Antibody mutations against a bacterial response regulatory domain

A proline on an exposed helix marks this site on a bacterial response regulatory domain-containing protein, with a glutamate and an aspartate further along the helix. The binder is an antibody Fv with chains VH and VL, and numbering runs sequentially along each chain. All structures and binding effects here are predicted by computation, not measured.

The target sequence: MPIVADANRPAVLRVLVYSSDSDTRRQVTMALGKHPHPDLPPFEYLEVATAPVVIEQLDAGGIDLVILDGEAAPTGGLGLAKQLKDEIASCPPILVLTARADDAWLANWSRAEAAVSHPIDPFRLTEAVTGLLRRPAA

The starting design, our first baseline: VH: EVQLQQSGAELVRAGSSVKMSCKASGYTFTRYSMNWVKQRPGQGLEWIGYITASSGYTKYNEKFKGKTTLTVDKSSSTAYMQLRSLTSEDSAVYFCARLSDEAEYGSFAYWGQGTTLTVSS VL: DISMTQGTSSLSARLGDRVTISCRASQDIDKAVNWYQQKPDGTVSLLIYYTSELESGVPSRFSGSGSGTDYSLTISTLEQEDIATYFCQQADDFPYTFGGGTKLEIK

Here is the predicted structure of the unmutated complex.
């Protein structure tokens, strides 16, 4: 029975949101909400303001998506994304928030899987996030 | 209520090893890392490193690599720190500490009472 | 490593005084500073996190401020129970580092 896959399906998806700016973190969590797509489990958010805590949380495991603010200071999310991809063995998907719409090329440098520009558009952010989490294994 | 109960004071000879414990209660042990902090008399606090209780992954302050080994026992909700090749520089109070419930700011909201280690020659 | 410097290791003040304890980071740490109190019996507790956020249960006479490299802890009206050593700690980059501490005494 394909329901065996349901035994491995998490009851929630844990989404880490990194920014030094609490308003940015709140905009992300409000834009995505608790249940951003009917085909996904509900989201549980972990808000993080400092890079060491991001690293510690990923070391602990159990994070399904990482959203990093590229505008975070002093450690920007693009540099942190590169560090996480270099250092975390089973790094979850990373979405970066960029300063400008044409900064998406910086996601490639950082090896992030997706980018969404400020100001945060709830529709675009939700589309990008669900696109990452609904992807079949490549 | 979160509590971190550390093992008692130790008096050991230089060159030996010691293992001290930090027993956690009042929270889900596997959801947090356990951090360790050293305080020598008249000196400030030094972060030693952490161990993730879920995966056992460790991150050490480079200063303490080779000196320290962190471990956990999930079944007893206990973290351990072993110090090897003891010298007088290792005489200190050692604390275990846990990040706040909302860990977002890297602050240690919960502290053990400290374990005093005295290394004699 | 980011070094945290508390320029005053010992400070005496009178009951009711306004007391300010300084902490300087070797680089911009963007408000990622936490403050701890260590009582004479050795007990350590969190007072302030992220520069200015008051930990639950901490008296409102404690406050924190700063930006960039310069941060401070203020006790608006010093009380007897505030006899302790105060430490700042940065959480901006590994390894976490603490200031050397400021021992506060009442004269």
């Amino acid at each position: 029975m394909p329901i065996v896959a349901d035994a491995n399906r998490p009851a929630v998806l844990r989404v880490l949101v990194y920014s030094s700016d609490s308003d940015t973190r709140r905009q992300v969590t409000m834009a995505l909400g608790k249940h951003p797509h009917p085909d996904l489990p509900p989201f549980e958010y972990l808000e993080v303001a400092t890079a060491p805590v991001v690293i510690e949380q990923l070391d602990a495991g159990g994070i399904d998506l990482v959203i990093l603010d590229g505008e975070a200071a002093p450690t920007g999310g693009l540099g942190l994304a590169k560090q996480l991809k270099d250092e975390i063995a089973s790094c979850p998907p990373i979405l970066v928030l960029t300063a400008r719409a044409d900064d998406a090329w910086l996601a490639n440098w950082s090896r992030a899987e997706a980018a969404v520009s400020h100001p945060i558009d709830p529709f675009r952010l939700t589309e990008a996030v669900t696109g990452l989490l609904r992807r079949p294994a490549a | 209520e979160v509590q971190l109960q550390q093992s008692g004071a130790e008096l050991v000879r230089a060159g030996s090893s010691v293992k001290m414990s930090c027993k956690a209660s009042g929270y889900t042990f596997t959801r947090y890392s356990m951090n360790w902090v050293k305080q020598r008399p008249g000196q400030g606090l030094e972060w030693i490193g952490y161990i993730t209780a879920s995966s056992g992954y460790t991150k050490y302050n480079e200063k303490f690599k080779g000196k320290t080994t962190l471990t956990v026992d999930k079944s007893s909700s206990t973290a351990y720190m072993q110090l090897r090749s003891l010298t007088s520089e290792d005489s200190a109070v050692y604390f275990c500490a846990r990040l706040s419930d909302e860990a977002e700011y890297g602050s240690f909201a919960y502290w053990g009472q400290g374990t005093t280690l005295t290394v004699s020659s | 490593d980011i070094s945290m410097t508390q320029g005053t290791s010992s400070l005496s003040a009178r009951l009711g005084d306004r007391v300010t304890i300084s902490c300087r980071a070797s680089q911009d740490i963007d408000k990622a500073v936490n403050w701890y109190q260590q009582k004479p019996d050795g007990t350590v507790s969190l007072l302030i996190y992220y520069t200015s956020e008051l930990e639950s249960g901490v008296p409102s006479r404690f406050s924190g401020s700063g930006s960039g490299t310069d941060y401070s802890l203020t006790i608006s009206t010093l009380e007897q129970e505030d006899i302790a050593t105060y430490f700042c700690q940065q959480a901006d980059d590994f390894p976490y580092t603490f200031g050397g501490g400021t021992k506060l005494e009442i004269k």

VL Asp93 only grazes target Pro52. Is the VL D93T variant worth synthesizing if my goal is tighter binding?

Likely yes: predicted binding improves, and this becomes the baseline. Threonine also just grazes Pro52, so contacts do not explain the gain. Shedding a negative charge near an acidic site may help.

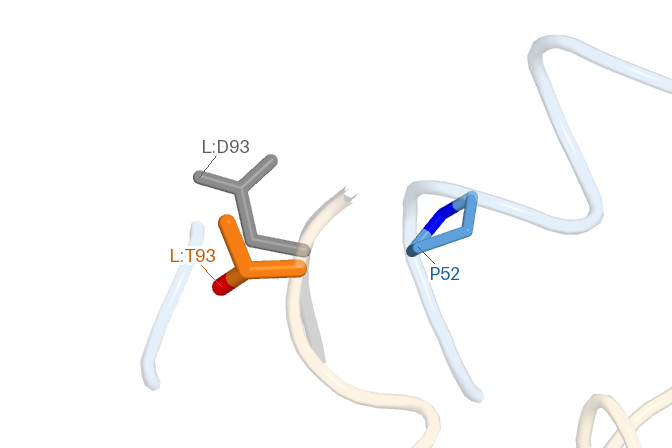
VL D93T beside target Pro52, with the old side chain gray, the new one orange and the target blue. Only one of the repeated predictions is pictured each time, with dashes for its possible hydrogen bonds; the text follows the consensus of the predictions, so the two can differ.

VL Asp92 rests against target Pro74. Any binding penalty from VL D92A?

None; it is a large predicted bonus, and the mutation is kept. Alanine still meets Pro74, and elsewhere VH Arg31 no longer lies near the like-charged target Arg14. A methyl group probably suits the nonpolar proline ring better than a carboxylate does.

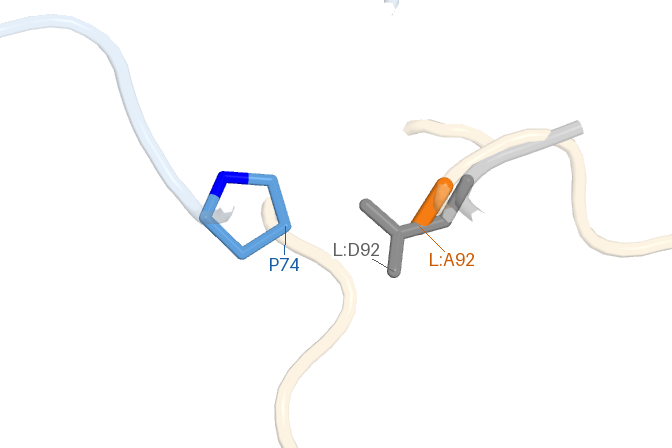
VL D92A beside target Pro74.

VH Thr52 lies against target Asp59 and Ala60, VH Ser54 hydrogen-bonds to the Ala60 backbone, and VH Gly106 skims target Thr50 and Val53. Which binds more tightly, the baseline or a variant with VH T52R, S54L and G106H?

The baseline, by a wide predicted margin. The variant cannot be placed reliably on the target. Three larger side chains may crowd the interface, but none can be blamed individually.

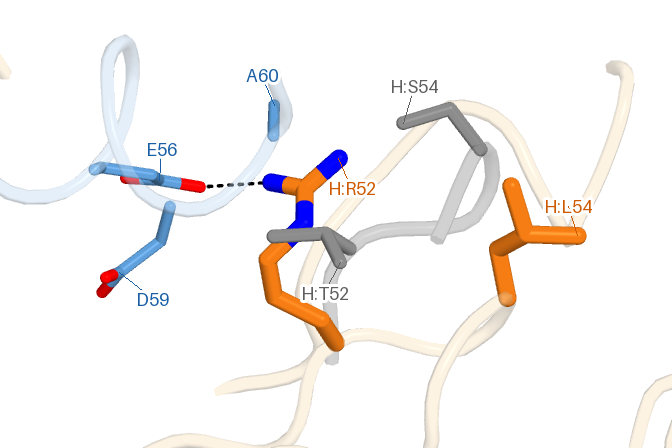
VH T52R and S54L with target Glu56, Asp59 and Ala60.

VL Asp30 contacts target Ala73 and Pro74, VL Phe94 covers target Pro52 and Ile55, and VH Gly106 hardly reaches target Thr50 and Val53. Is combining VH G106S, VL D30W and VL F94Y a gain or a loss?

Seemingly a large loss, as modelled. Serine hydrogen-bonds to Thr50, tryptophan and tyrosine retain the old contacts, and tyrosine adds a bond to the Pro52 backbone. Meanwhile, VH Glu104 leaves target Val48 and VH Tyr105 loses its hydrogen bond to target Arg25. These changes identify no single culprit.

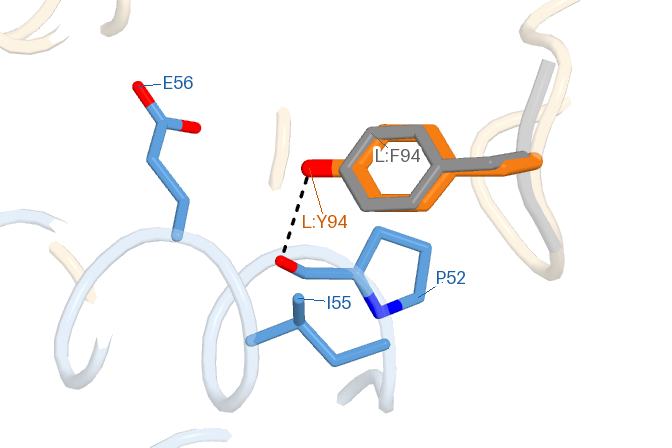
VL F94Y with target Pro52, Ile55 and Glu56.

VH Ser55 hydrogen-bonds to the backbone of target Asp59, VH Tyr57 leans on that residue, and VH Gly106 still skims target Thr50 and Val53. I only have budget for improvements. Does VH S55T with Y57N and G106D qualify?

It qualifies; predicted binding goes up, and all three enter the baseline. Threonine and asparagine both bond to the Asp59 backbone, touching target Ala60 and Asp59 respectively. The new aspartate bonds to Thr50 and fits against it and Val53, while VH Ala103 reaches target Leu46. The added bonds and packing plausibly help together. The Val48 contact and Arg25 hydrogen bond vanish here too, so neither seems essential.

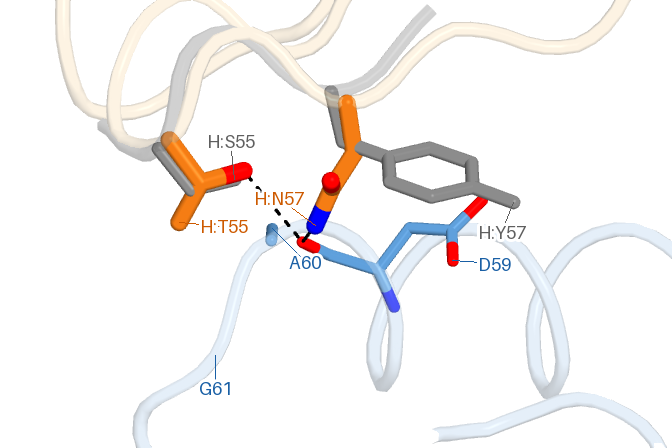
VH S55T and Y57N with target Asp59, Ala60 and Gly61.

VH Tyr50 presses on target Glu56 and hydrogen-bonds to target Asp59, while VL Ala92 and Tyr96 meet target Pro74 and Pro52 respectively. Is a variant with VH Y50R, VL A92L and VL Y96V worth making?

No, it is predicted to bind far worse, and no trustworthy arrangement of the complex emerges. Removing two tyrosines may strip away important packing, although the three effects cannot be separated.

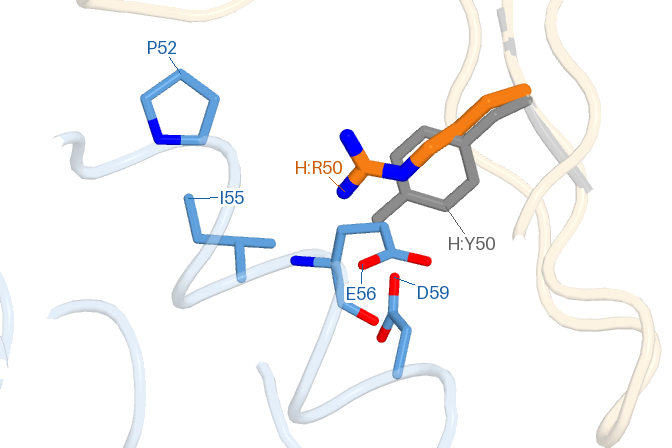
VH Y50R, laid onto the earlier design's pose, with target Pro52, Ile55, Glu56 and Asp59.

VH Thr52 sits against target Asp59 and Ala60. Does VH T52M carry a binding penalty?

Yes, a penalty is predicted. Methionine keeps Ala60 but trades Asp59 for target Glu56, and VL Asp30 gains a hydrogen bond to target Ser20. A long, flexible side chain probably fits this end of the helix less neatly than compact threonine.

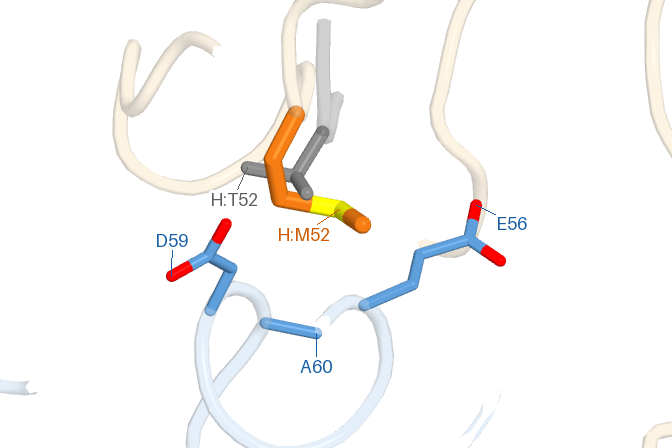
VH T52M with target Glu56, Asp59 and Ala60.

VL Tyr96 lies against target Pro52. Compare VL Y96F with the baseline: which binds more tightly?

The baseline does, in the prediction. Phenylalanine retains Pro52, but VH Asp106 loses its bond and packing with target Thr50 and approaches the like-charged target Glu56, although VH Glu104 escapes a similar pairing with target Glu47. The tyrosine hydroxyl may help position the neighbouring VH loop.

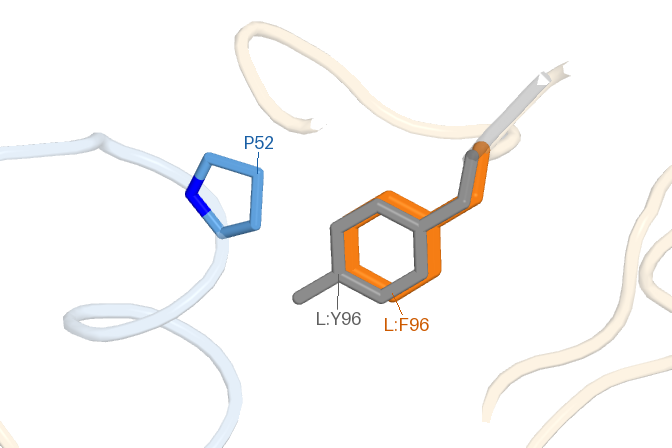
VL Y96F beside target Pro52.

VL Y96N replaces the same tyrosine on target Pro52 with a small amide. In your view, is that a gain or a loss?

A large loss, by the computation. Asparagine scarcely reaches Pro52, and VH Asp106 moves against that proline, again giving up target Thr50. Both the ring and its hydroxyl appear to matter.

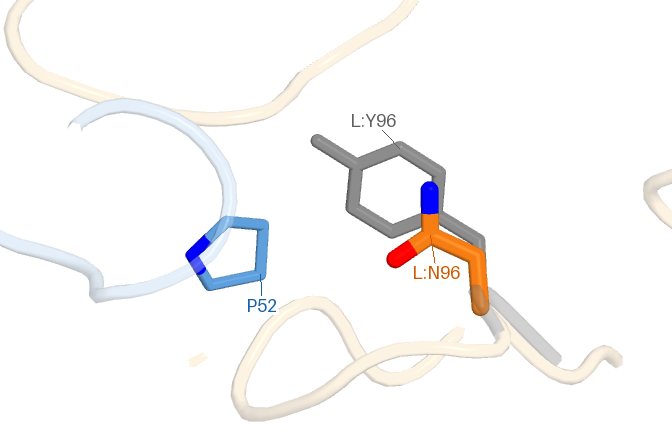
VL Y96N beside target Pro52.

VH Asp106 hydrogen-bonds to target Thr50 and nestles against it and target Val53. Does VH D106E qualify for a budget reserved for tighter binders?

It doesn't; computed binding goes down. Glutamate keeps Val53, loses Thr50 and brings its charge near target Glu56. The extra methylene probably carries the carboxylate past its partner and toward repulsion.

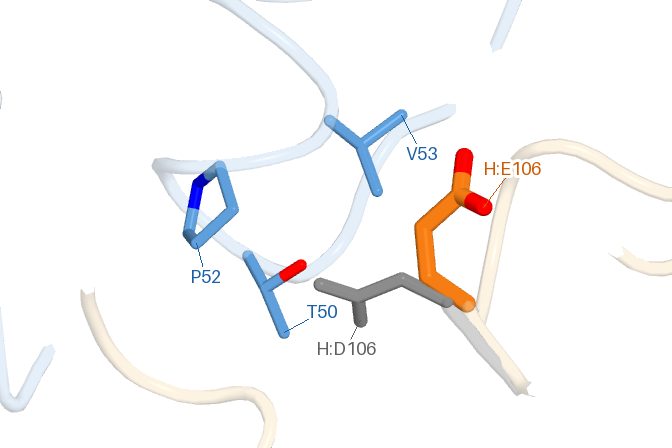
VH D106E with target Thr50, Pro52 and Val53.

In the baseline, VL Asp30 touches target Ala73. Is VL D30L worth synthesizing for tighter binding?

No, it is expected to bind much worse. Its position on the target is uncertain, so contacts offer no explanation. Leucine is roughly similar in shape, which suggests that aspartate's polarity or charge matters.

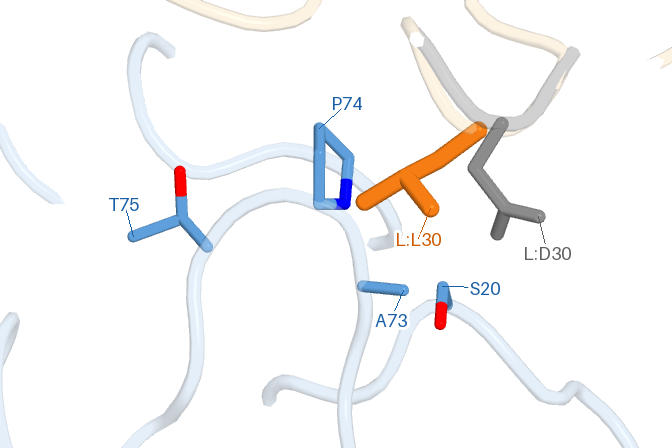
VL D30L, laid onto the earlier design's pose, with target Ser20, Ala73, Pro74 and Thr75.

VL D30F puts an aromatic ring in place of that aspartate beside target Ala73. Any binding penalty?

Yes, a heavy predicted penalty. The antibody docks differently, with phenylalanine against target Val53 and Glu56. A hydrophobic residue here may disfavor the original arrangement.

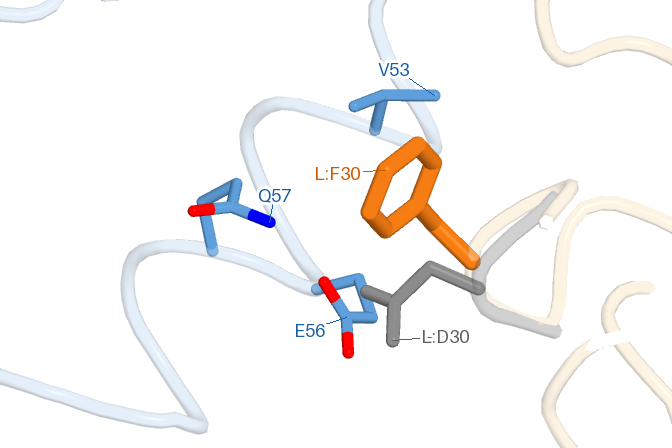
VL D30F, with the old binder laid onto the new pose, near target Val53, Glu56 and Gln57.

VH T52R, now alone, replaces the threonine touching target Asp59 and Ala60. Which holds the target more tightly, this variant or the baseline?

The baseline is predicted to, by far. Arginine keeps only Ala60, VH Ser33 loses its bond and packing with target Glu56, and VH Ser54 loses its bond to Ala60. VH Asp106 also nears the like-charged Glu56. New contacts, VH Tyr105 with target Thr50 and VL Asp30 with target Ser20, do not compensate. Arginine's bulk seems to displace its neighbours, even though its charge complements the site.

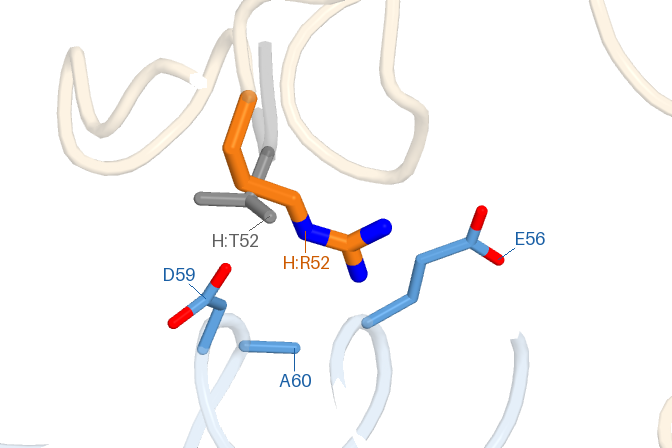
VH T52R with target Glu56, Asp59 and Ala60.

VH Ala103 contacts target Leu46. Would you call VH A103I a gain or a loss?

Seemingly neither; the prediction is a wash, and alanine stays. Isoleucine keeps Leu46 and adds target Val53 and Gln57, so extra packing here apparently buys little.

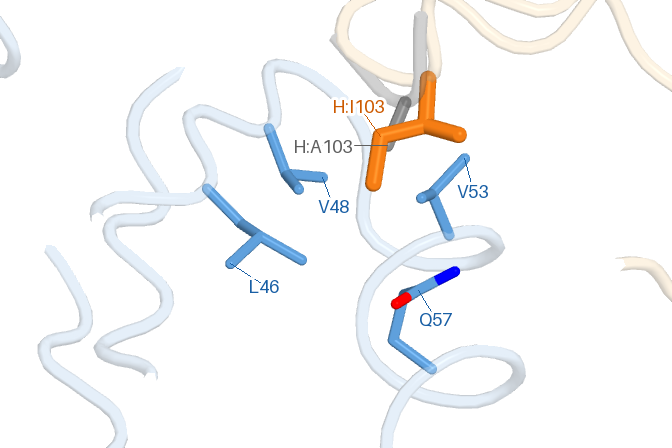
VH A103I with target Leu46, Val48, Val53 and Gln57.

VH Thr55 bonds to the backbone of target Asp59 and touches target Ala60. If I can fund only improvements, does VH T55I qualify?

It doesn't; modelled binding is about flat, and threonine stays. Isoleucine keeps Ala60 but loses the hydrogen bond. That bond may be worth little, or nonpolar contact may offset its loss.

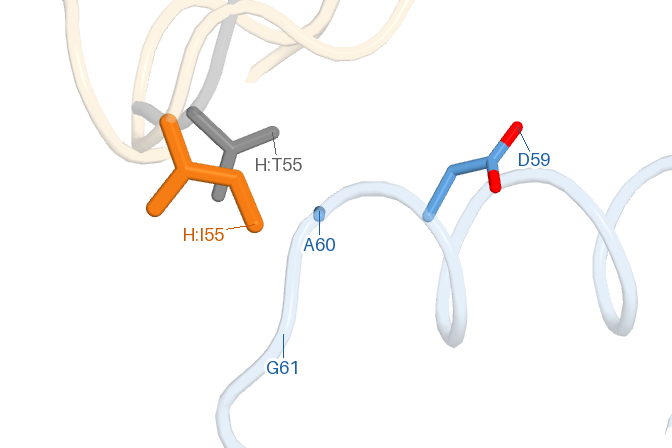
VH T55I with target Asp59, Ala60 and Gly61.

The best design overall carries VL D92A and D93T with VH S55T, Y57N and G106D. It is predicted to bind far better than the start, with a confidently modelled interface.

Its sequence: VH: EVQLQQSGAELVRAGSSVKMSCKASGYTFTRYSMNWVKQRPGQGLEWIGYITASTGNTKYNEKFKGKTTLTVDKSSSTAYMQLRSLTSEDSAVYFCARLSDEAEYDSFAYWGQGTTLTVSS VL: DISMTQGTSSLSARLGDRVTISCRASQDIDKAVNWYQQKPDGTVSLLIYYTSELESGVPSRFSGSGSGTDYSLTISTLEQEDIATYFCQQAATFPYTFGGGTKLEIK

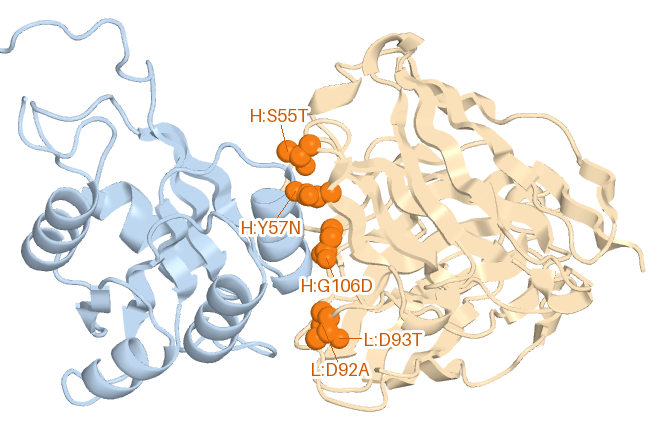
The final complex, with the target pale blue, the binder pale orange and side chains that differ from the start as orange spheres.

What does this target want from a binder? Around target Glu56, Asp59 and Ala60, the predictions favor compact polar side chains: VH Ser33, Thr52, Ser54 and Asn57, alongside VH Tyr50, with threonine or isoleucine at VH 55. Target Thr50 suits the short reach of VH Asp106. VH Glu104, never itself varied, supplies a salt bridge to target Arg25 and backbone bonds to target Glu47 and Ala49.

On VL, the predictions favor aromatic Phe94 and Tyr96 against target Pro52, small uncharged residues at 92 and 93, and aspartate at 30. They discourage long side chains at VH 52, a longer acid at VH 106, large hydrophobic residues at VL 30, and removing the ring or hydroxyl of VL Tyr96.